# Editing a minibinder against RaiA

The target is the ribosome-associated translation inhibitor RaiA from Cellvibrionales.

Target sequence: MKLNLSGHHVEITDALREAAEQKFSGIKTRYPDLQDISLILTVERNEQSVEASTIYLGHTVAVNAGNGDMYTALASAASKLNAALGHRKGSCNAGRHRKPEPIPIELPEEEPVYTTAS

Starting binder sequence: GFRRDLVAALSKATTEKEVLAVSNRFDAIVEAMMDEAGDDGDMDYFNSLFEFIPKEQGRTMQRVRAEAAAQ

The two are predicted to dock like this:
């Protein structure tokens, strides 16, 4: 698996590259099927953002994270990609072998169940 | 616990490099927890820890950058 970095109005320094590799290293280990993760780092005025995208199980998975700090934007993008891939992996394990059940028209989707019990 | 330990470690950081090192260390802790749990692990729980780390990293980066600018 390869990590591709592109910068828009930002120099991809060795520090940024190392930080990105560290933040996305766990994803590389947990999802060995991924070939490439593409990162587009953008700086405009006081906004720093990262778009992370990959192909997982034949589908494009893309997330965006913005922050006043590029290193935090990278960390947030990695966290969001982890969550997005984890939901697809869990759905695949649970539902790939049979048709998904129809979502009830009047009820919420897969929302967390809130309990008041202690 | 994990969240208290992360906040404490970040509070000691004075440079951006130190903030990143702490964040990477705690990422590895969550990854180790996931490896021990295997396929039966609670992904929502682990994802909540993964989301908590960058939130605290961002807060700490703002502090460190502000302190550097005020010198």
């Amino acid at each position: 698996m390869k990590l591709n970095l592109s910068g828009h109005h930002v120099e991809i320094t060795d520090a940024l590259r190392e930080a990105a590799e560290q933040k996305f290293s766990g994803i590389k280990t947990r999802y060995p099927d991924l070939q490439d993760i593409s990162l587009i780092l953008t700086v405009e005025r006081n906004e720093q953002s990262v778009e992370a995208s990959t192909i997982y199980l034949g589908h494009t998975v893309a997330v965006n994270a913005g922050n006043g700090d590029m290193y935090t934007a990278l960390a947030s993008a990695a966290s969001k990609l982890n969550a997005a891939l984890g939901h697809r992996k869990g759905s695949c394990n649970a539902g790939r072998h049979r048709k998904p059940e129809p979502i009830p028209i009047e009820l919420p989707e897969e929302e967390p169940v809130y309990t008041t019990a202690s | 616990g994990f969240r208290r330990d992360l906040v404490a470690a970040l509070s000691k950081a004075t440079t951006e490099k130190e903030v990143l090192a702490v964040s990477n260390r705690f990422d590895a802790i969550v990854e180790a927890m996931m490896d021990e749990a295997g396929d039966d692990g609670d992904m929502d729980y682990f994802n909540s820890l993964f989301e908590f780390i960058p939130k605290e990293q961002g807060r700490t980066m703002q502090r460190v950058r502000a302190e550097a600018a005020a010198q």

All structures and binding outcomes described here are computed predictions, not measurements.

## Where the binder's second and third helices meet the target

Is the combination of R25K, F46Y and N47D likely to harm binding? Yes, it is predicted to be harmful, so the starting binder remains the parent sequence. Binder positions 25 and 46 have no lasting contact with the target before or after. In the third helix, binder N47 rests against target A83, whereas D47 only grazes target A83 and H87. The binder shifts, and its E51 loses a backbone hydrogen bond to target S79. N47D is the likeliest cause, though it is not tested alone.

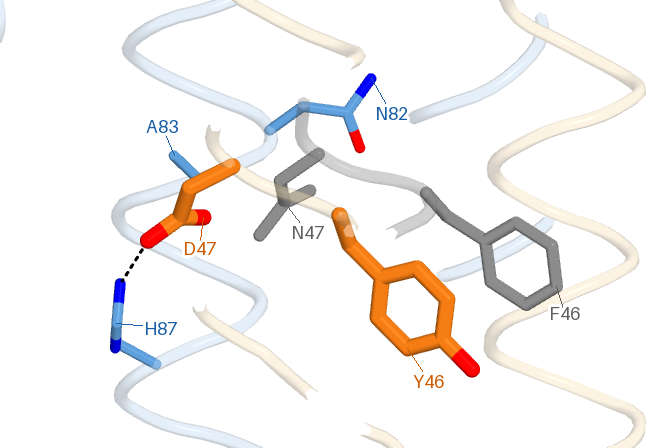
N47D and F46Y near target N82, A83 and H87, with old side chains in gray, new ones in orange and target residues in blue. These views use one predicted model apiece and draw its polar contacts as dashes; some don't hold up in repeat predictions, and the text doesn't count them.

Does E31W make this a better or a worse binder? A better one, by prediction, and the variant becomes the parent sequence. In the second helix, binder E31 touches target G26 and hydrogen-bonds to its backbone. W31 gives up that bond but lies across target G26, I27, R30 and N82, while binder R65 gains packing against target D69. Glycine leaves the surface of a helix open, and the broad tryptophan ring probably covers that space better than glutamate does.

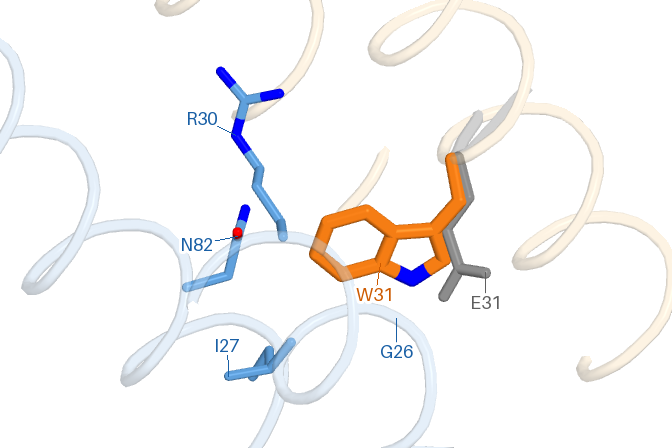
E31W with target G26, I27, R30 and N82, the old binder overlaid on the new pose.

Is the variant with E36D, D44T and G58P going to bind worse? Yes, it is predicted to bind far worse, and it is dropped. In the parent sequence, binder E36 has no stable contact, D44 lies against target R98, and G58 brushes target T72. The variant cannot be placed reliably on the target. A proline at 58 could distort the third helix, but the effects of these edits cannot be separated.

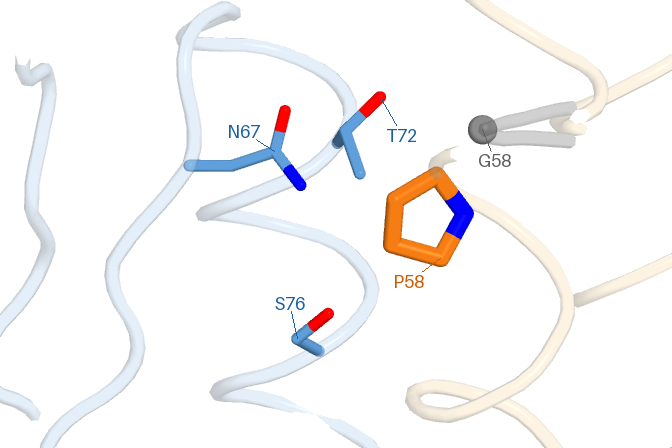
G58P with target N67, T72 and S76.

## The middle of the third helix

If the I53K variant were made, would it lose its grip? Yes, its predicted grip loosens greatly, and the edit is not kept here. Binder I53 only skims target K23, and with lysine in its place no dependable bound arrangement emerges. Repulsion between the two lysines may matter in this parent sequence, but so faint a contact does not explain so large a loss.

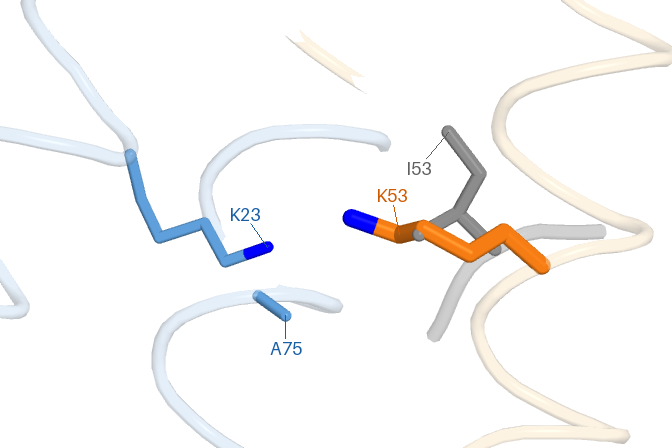
I53K with target K23 and A75, the variant overlaid on the earlier design's pose.

True or false: compared with the parent sequence, P54D changes binding very little? False; predicted binding deteriorates sharply, and the parent sequence stays. Binder P54 sits against the small side chains of target A75 and S76, while the variant has no convincing position on the target. Aspartate is costly to remove from water, and in these surroundings it may gain too little in return.

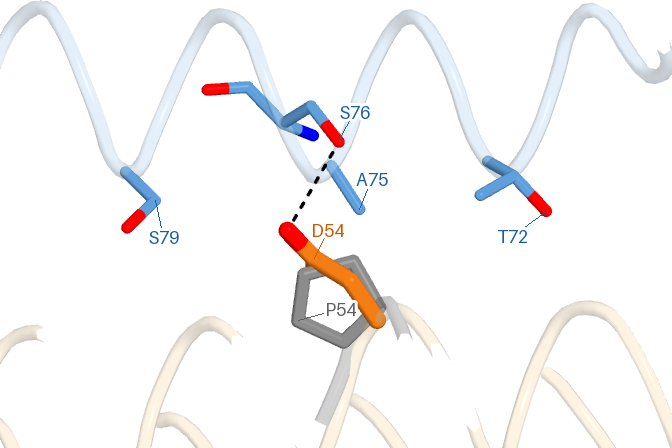
P54D with target T72, A75, S76 and S79.

Are D44W, I53D and M61H together likely to harm binding? Yes, the predicted harm is large, and the edits are discarded. Binder D44 meets target R98, binder I53 lightly touches target K23, and binder M61 lies on target D69 and Y71. Histidine may fit against that tyrosine less well than flexible methionine does. With no trustworthy model of the new complex, however, no single edit can be blamed.

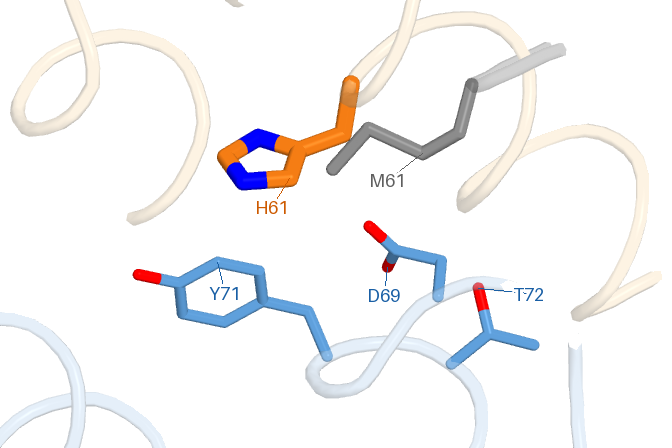
M61H with target D69, Y71 and T72.

## Around target K23 and G26

Does W31Y give a better or a worse binder? Neither; predicted binding stays comparable, and W31 is retained. Binder W31 covers target G26, I27, R30 and N82. Y31 still lies against G26 and N82, and its side chain can also act as a polar partner: the residue hydrogen-bonds to target N82 and the backbone of I27. As the binder moves, its D35 forms a salt bridge with target R30, its F50 settles on target S79, and its N24 loses packing against target Q22. Either aromatic ring appears to suit this patch.

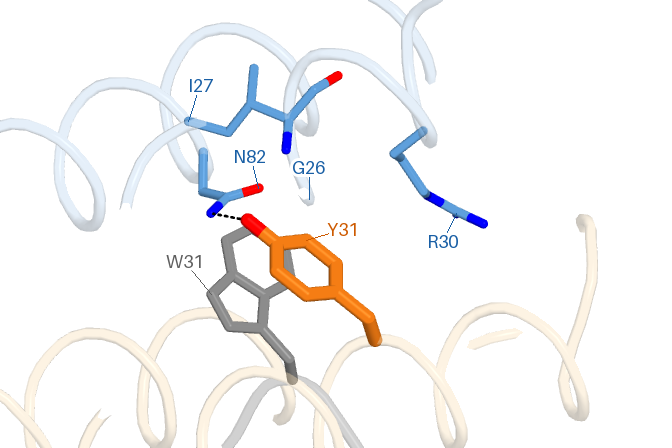
W31Y with target G26, I27, R30 and N82.

Will the variant with S23A and P54N bind worse? Yes, far worse in the prediction, and neither edit is kept. Alanine lacks the hydroxyl with which binder S23 can hydrogen-bond to target K23, and asparagine replaces the binder proline that rests on target A75 and S76. Either change could matter, and the variant's placement is too uncertain to tell.

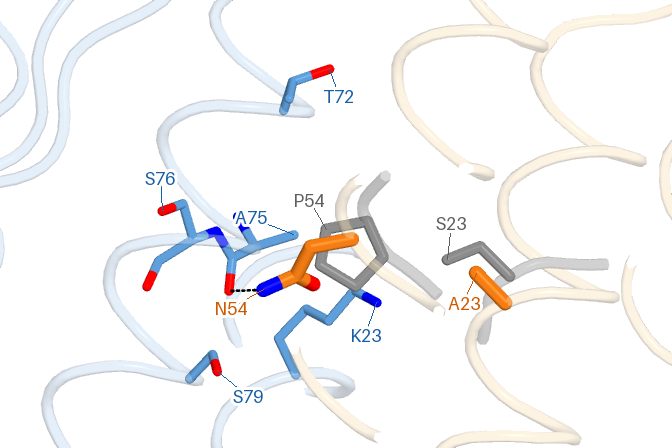
P54N and S23A with target K23, T72, A75, S76 and S79.

Would the binder lose its grip with N24Y? No, its modelled grip stays about the same, and the parent sequence keeps N24. Binder N24 touches target Q22 and hydrogen-bonds to target K23, while Y24 spreads over target A19, Q22 and K23. The binder shifts, and its Q57 picks up a hydrogen bond to target K23. The gains seem only to balance the lost bond.

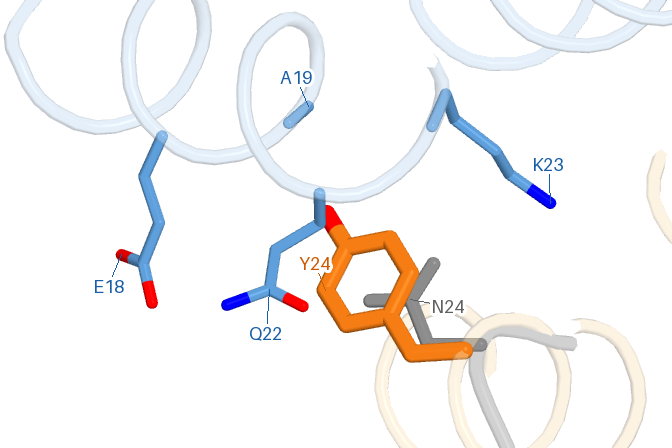
N24Y with target E18, A19, Q22 and K23.

## Along the target from D69 to S79

True or false: E51W with I53L leaves binding nearly unchanged? False; computed binding falls steeply, and both edits are dropped. Binder E51 makes a backbone hydrogen bond to target S79, and binder I53 hardly reaches target K23. Tryptophan could keep a backbone bond, so its bulk or the lost charge may be the trouble. No reliable complex is available to check this, and I53L may contribute.

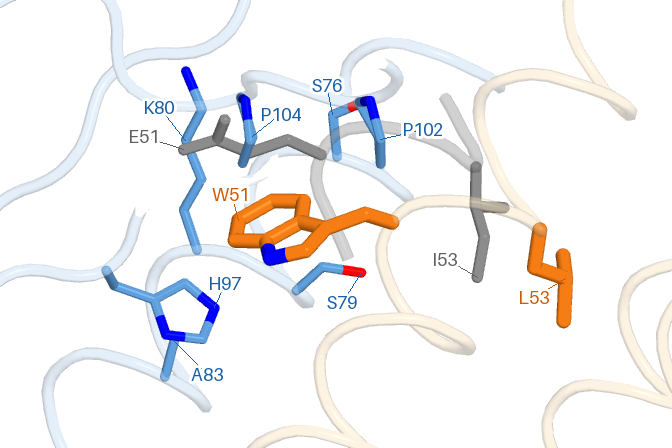
E51W and I53L with target residues including S76, S79, K80 and A83.

Is pairing P54D with R65W likely to be harmful? Yes, it is predicted to be very harmful, and the parent sequence stands. Binder P54 lies against target A75 and S76, and binder R65 both touches target D69 and forms a salt bridge with it, which tryptophan cannot do. The variant finds no clear way to dock. Since P54D alone already causes a large loss in this parent sequence, the result says little about R65W.

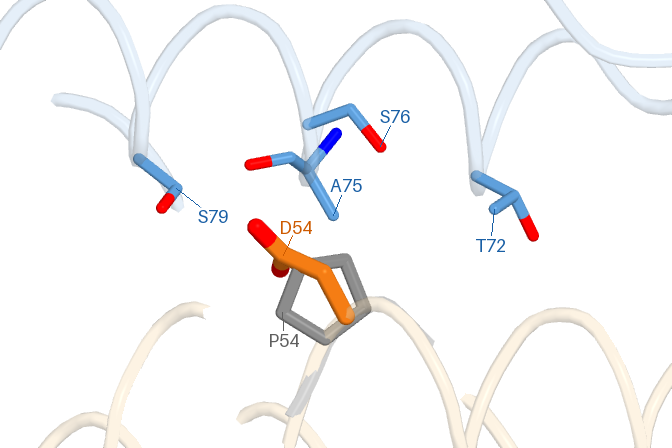
P54D with target T72, A75, S76 and S79, the variant overlaid on the earlier design's pose.

Would you expect a better or a worse binder from Q57Y? A far worse one is predicted, and Q57 stays. Binder Q57 hydrogen-bonds to target T72 and the backbone of target Y71, whereas the variant has no credible bound position. A glutamine amide can donate and accept hydrogen bonds in a small space, and a rigid tyrosine probably cannot match that geometry.

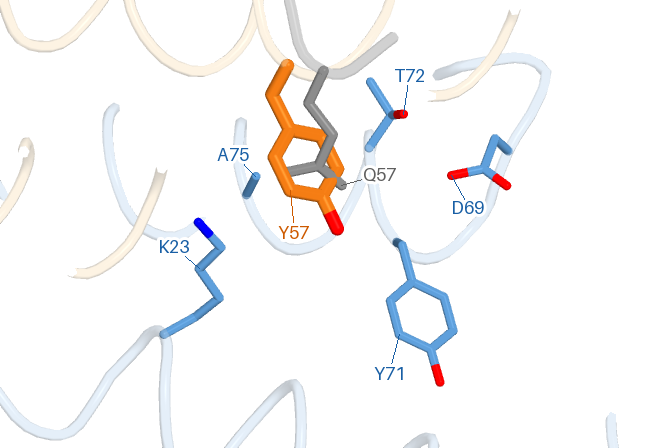
Q57Y with target K23, D69, Y71, T72 and A75.

## The binder's loops and third helix

Is the D39Q variant going to bind worse? No, it is expected to bind about equally, and it is not carried forward. Binder position 39 lies in the loop before the third helix, and neither aspartate nor glutamine holds a contact with the target here, which fits the neutral result.

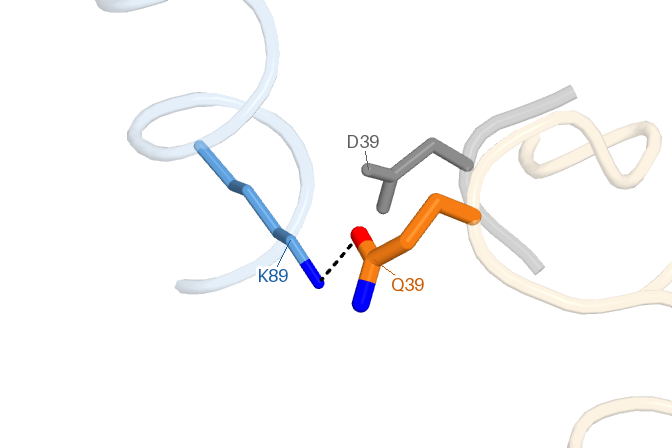
D39Q with target K89.

If A8R, A13V and M43E were made together, would the binder lose its grip? No, its predicted grip tightens, and this becomes the parent sequence. Binder positions 8, in the first helix, and 13, in a loop, have no persistent contact either way. Binder M43 grazes target R30, while E43 rests against target G86. The binder moves, losing the packing of its N24 on target Q22 and the salt bridge from its R65 to target D69. Only M43E is at the interface, but the contacts do not clearly explain the gain.

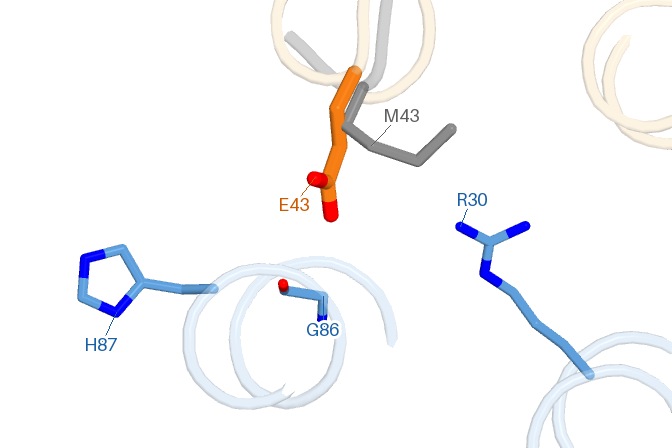
M43E with target R30, G86 and H87.

True or false: I53K and P54D together change binding very little? False; predicted binding improves, and both edits enter the parent sequence. Like the proline, binder D54 lies against target A75 and S76, and it adds a hydrogen bond to target S79. Binder I53 has no stable contact, while K53 comes near the like charge of target K23. In the shifted complex, binder M61 gains packing on target Y71, binder N47 loses a hydrogen bond to target N82, and binder F50 loses its packing on target N82 and its backbone bond to target S79.

Each edit alone is predicted to be far worse in the earlier parent sequence. The adjacent opposite charges may offset each other, but A8R, A13V and M43E are also present now and may be what makes the pair acceptable.

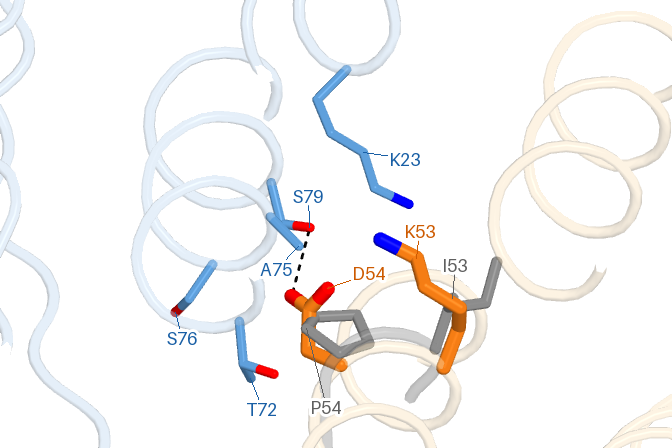
P54D and I53K with target K23, T72, A75, S76 and S79.

Are E43L and K53G likely to harm binding? Yes, they are predicted to, and neither is kept. Binder E43 touches target G86 and hydrogen-bonds to the backbone of target H87, while L43 merely brushes target R30 as the binder shifts. G53 removes the like charge near target K23 but makes no lasting contact. The loss could reflect the missing glutamate contacts, glycine's tendency to weaken helices, or binder D54 losing its positive neighbour.

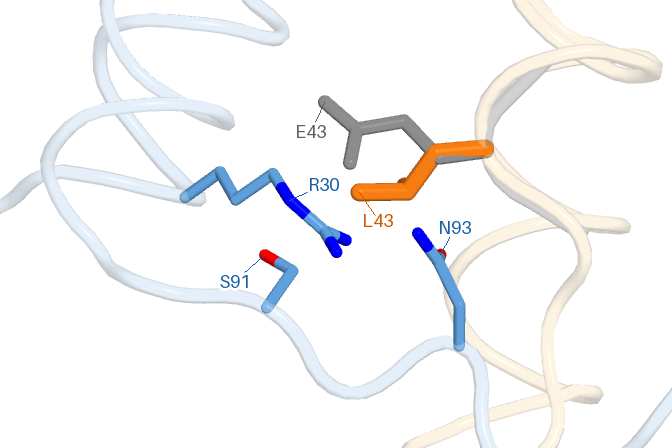
E43L with target R30, S91 and N93, the old binder overlaid on the new pose.

## The rim of the interface and beyond

Do L6V and D35A make a better or a worse binder? A better one, as modelled, and the variant becomes the parent sequence. Neither binder position, in the first and second helices respectively, steadily touches the target before or after. The binder shifts so that its E43 trades packing on target G86 for a salt bridge with target R30, and its D54 loses packing on target S76. Removing a nearby negative charge may favor the new bridge, but neither edit is tested alone.

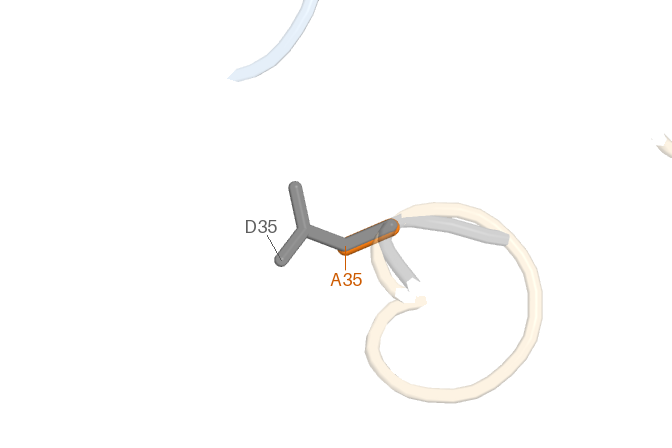
D35A, with the old binder overlaid on the new pose and no target residue close enough to draw.

Will the variant with D39L and L49F bind worse? Yes, it is predicted to bind far worse, and it is dropped. In this parent sequence, binder D39 forms a salt bridge with target K89, which leucine cannot make. Binder L49 has no regular target contact, though a larger ring there could disturb the binder's own packing. The variant cannot be positioned with confidence, so both explanations remain open.

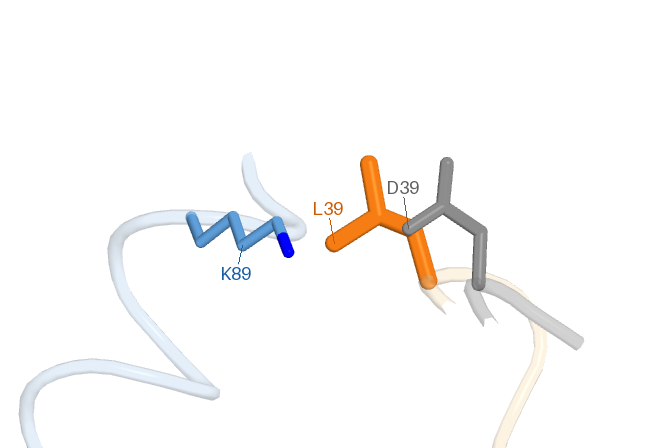
D39L with target K89, the variant overlaid on the earlier design's pose.

## The whole interface

The best design carries L6V, A8R, A13V, E31W, D35A, M43E, I53K and P54D. It is predicted to bind far better than the starting binder, and its interface is modelled with confidence.

Final binder sequence: GFRRDVVRALSKVTTEKEVLAVSNRFDAIVWAMMAEAGDDGDEDYFNSLFEFKDKEQGRTMQRVRAEAAAQ

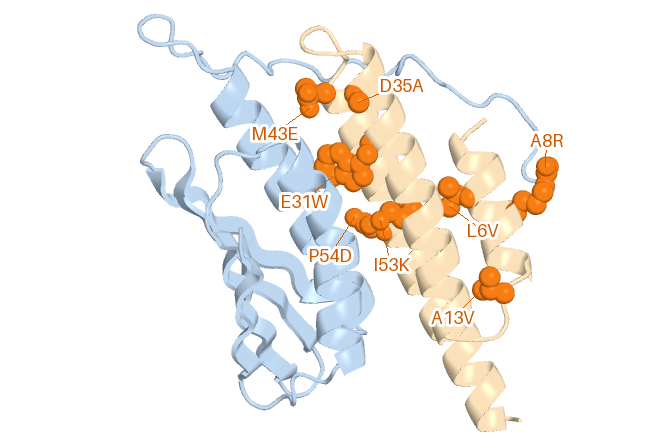
The final complex, with the target in pale blue, the binder in pale orange and side chains that differ from the start as orange spheres.

On the binder's second helix, the predictions favor a large aromatic residue at 31, over target G26, I27, R30 and N82. Tryptophan there gives the only gain traced to a single edit, and tyrosine does about as well. Polar or acidic binder residues S23, N24 and D27 surround target K23, while the hydrophobic L20 and M34 rest on target Y71 and R30, respectively.

Along the binder's loop and third helix, the predictions favor acids at 39 and 43, facing target K89 and R30. They also favor a neutral asparagine at 47 against target A83, glutamine at 57 for hydrogen bonds to target Y71 and T72, and methionine at 61 against target D69 and Y71. Of these, only Q57 is shown to matter by a single edit. Binder K53 and D54 are favored as a pair in the later parent sequence, with D54 bonding to target S79.

The predictions argue against tyrosine at binder position 57 and against introducing either K53 or D54 alone. Less certainly, because the edits come in groups, they also disfavor proline at 58, tryptophan at 51, aspartate at 47, glycine at 53 and leucine in place of the acids at 39 and 43.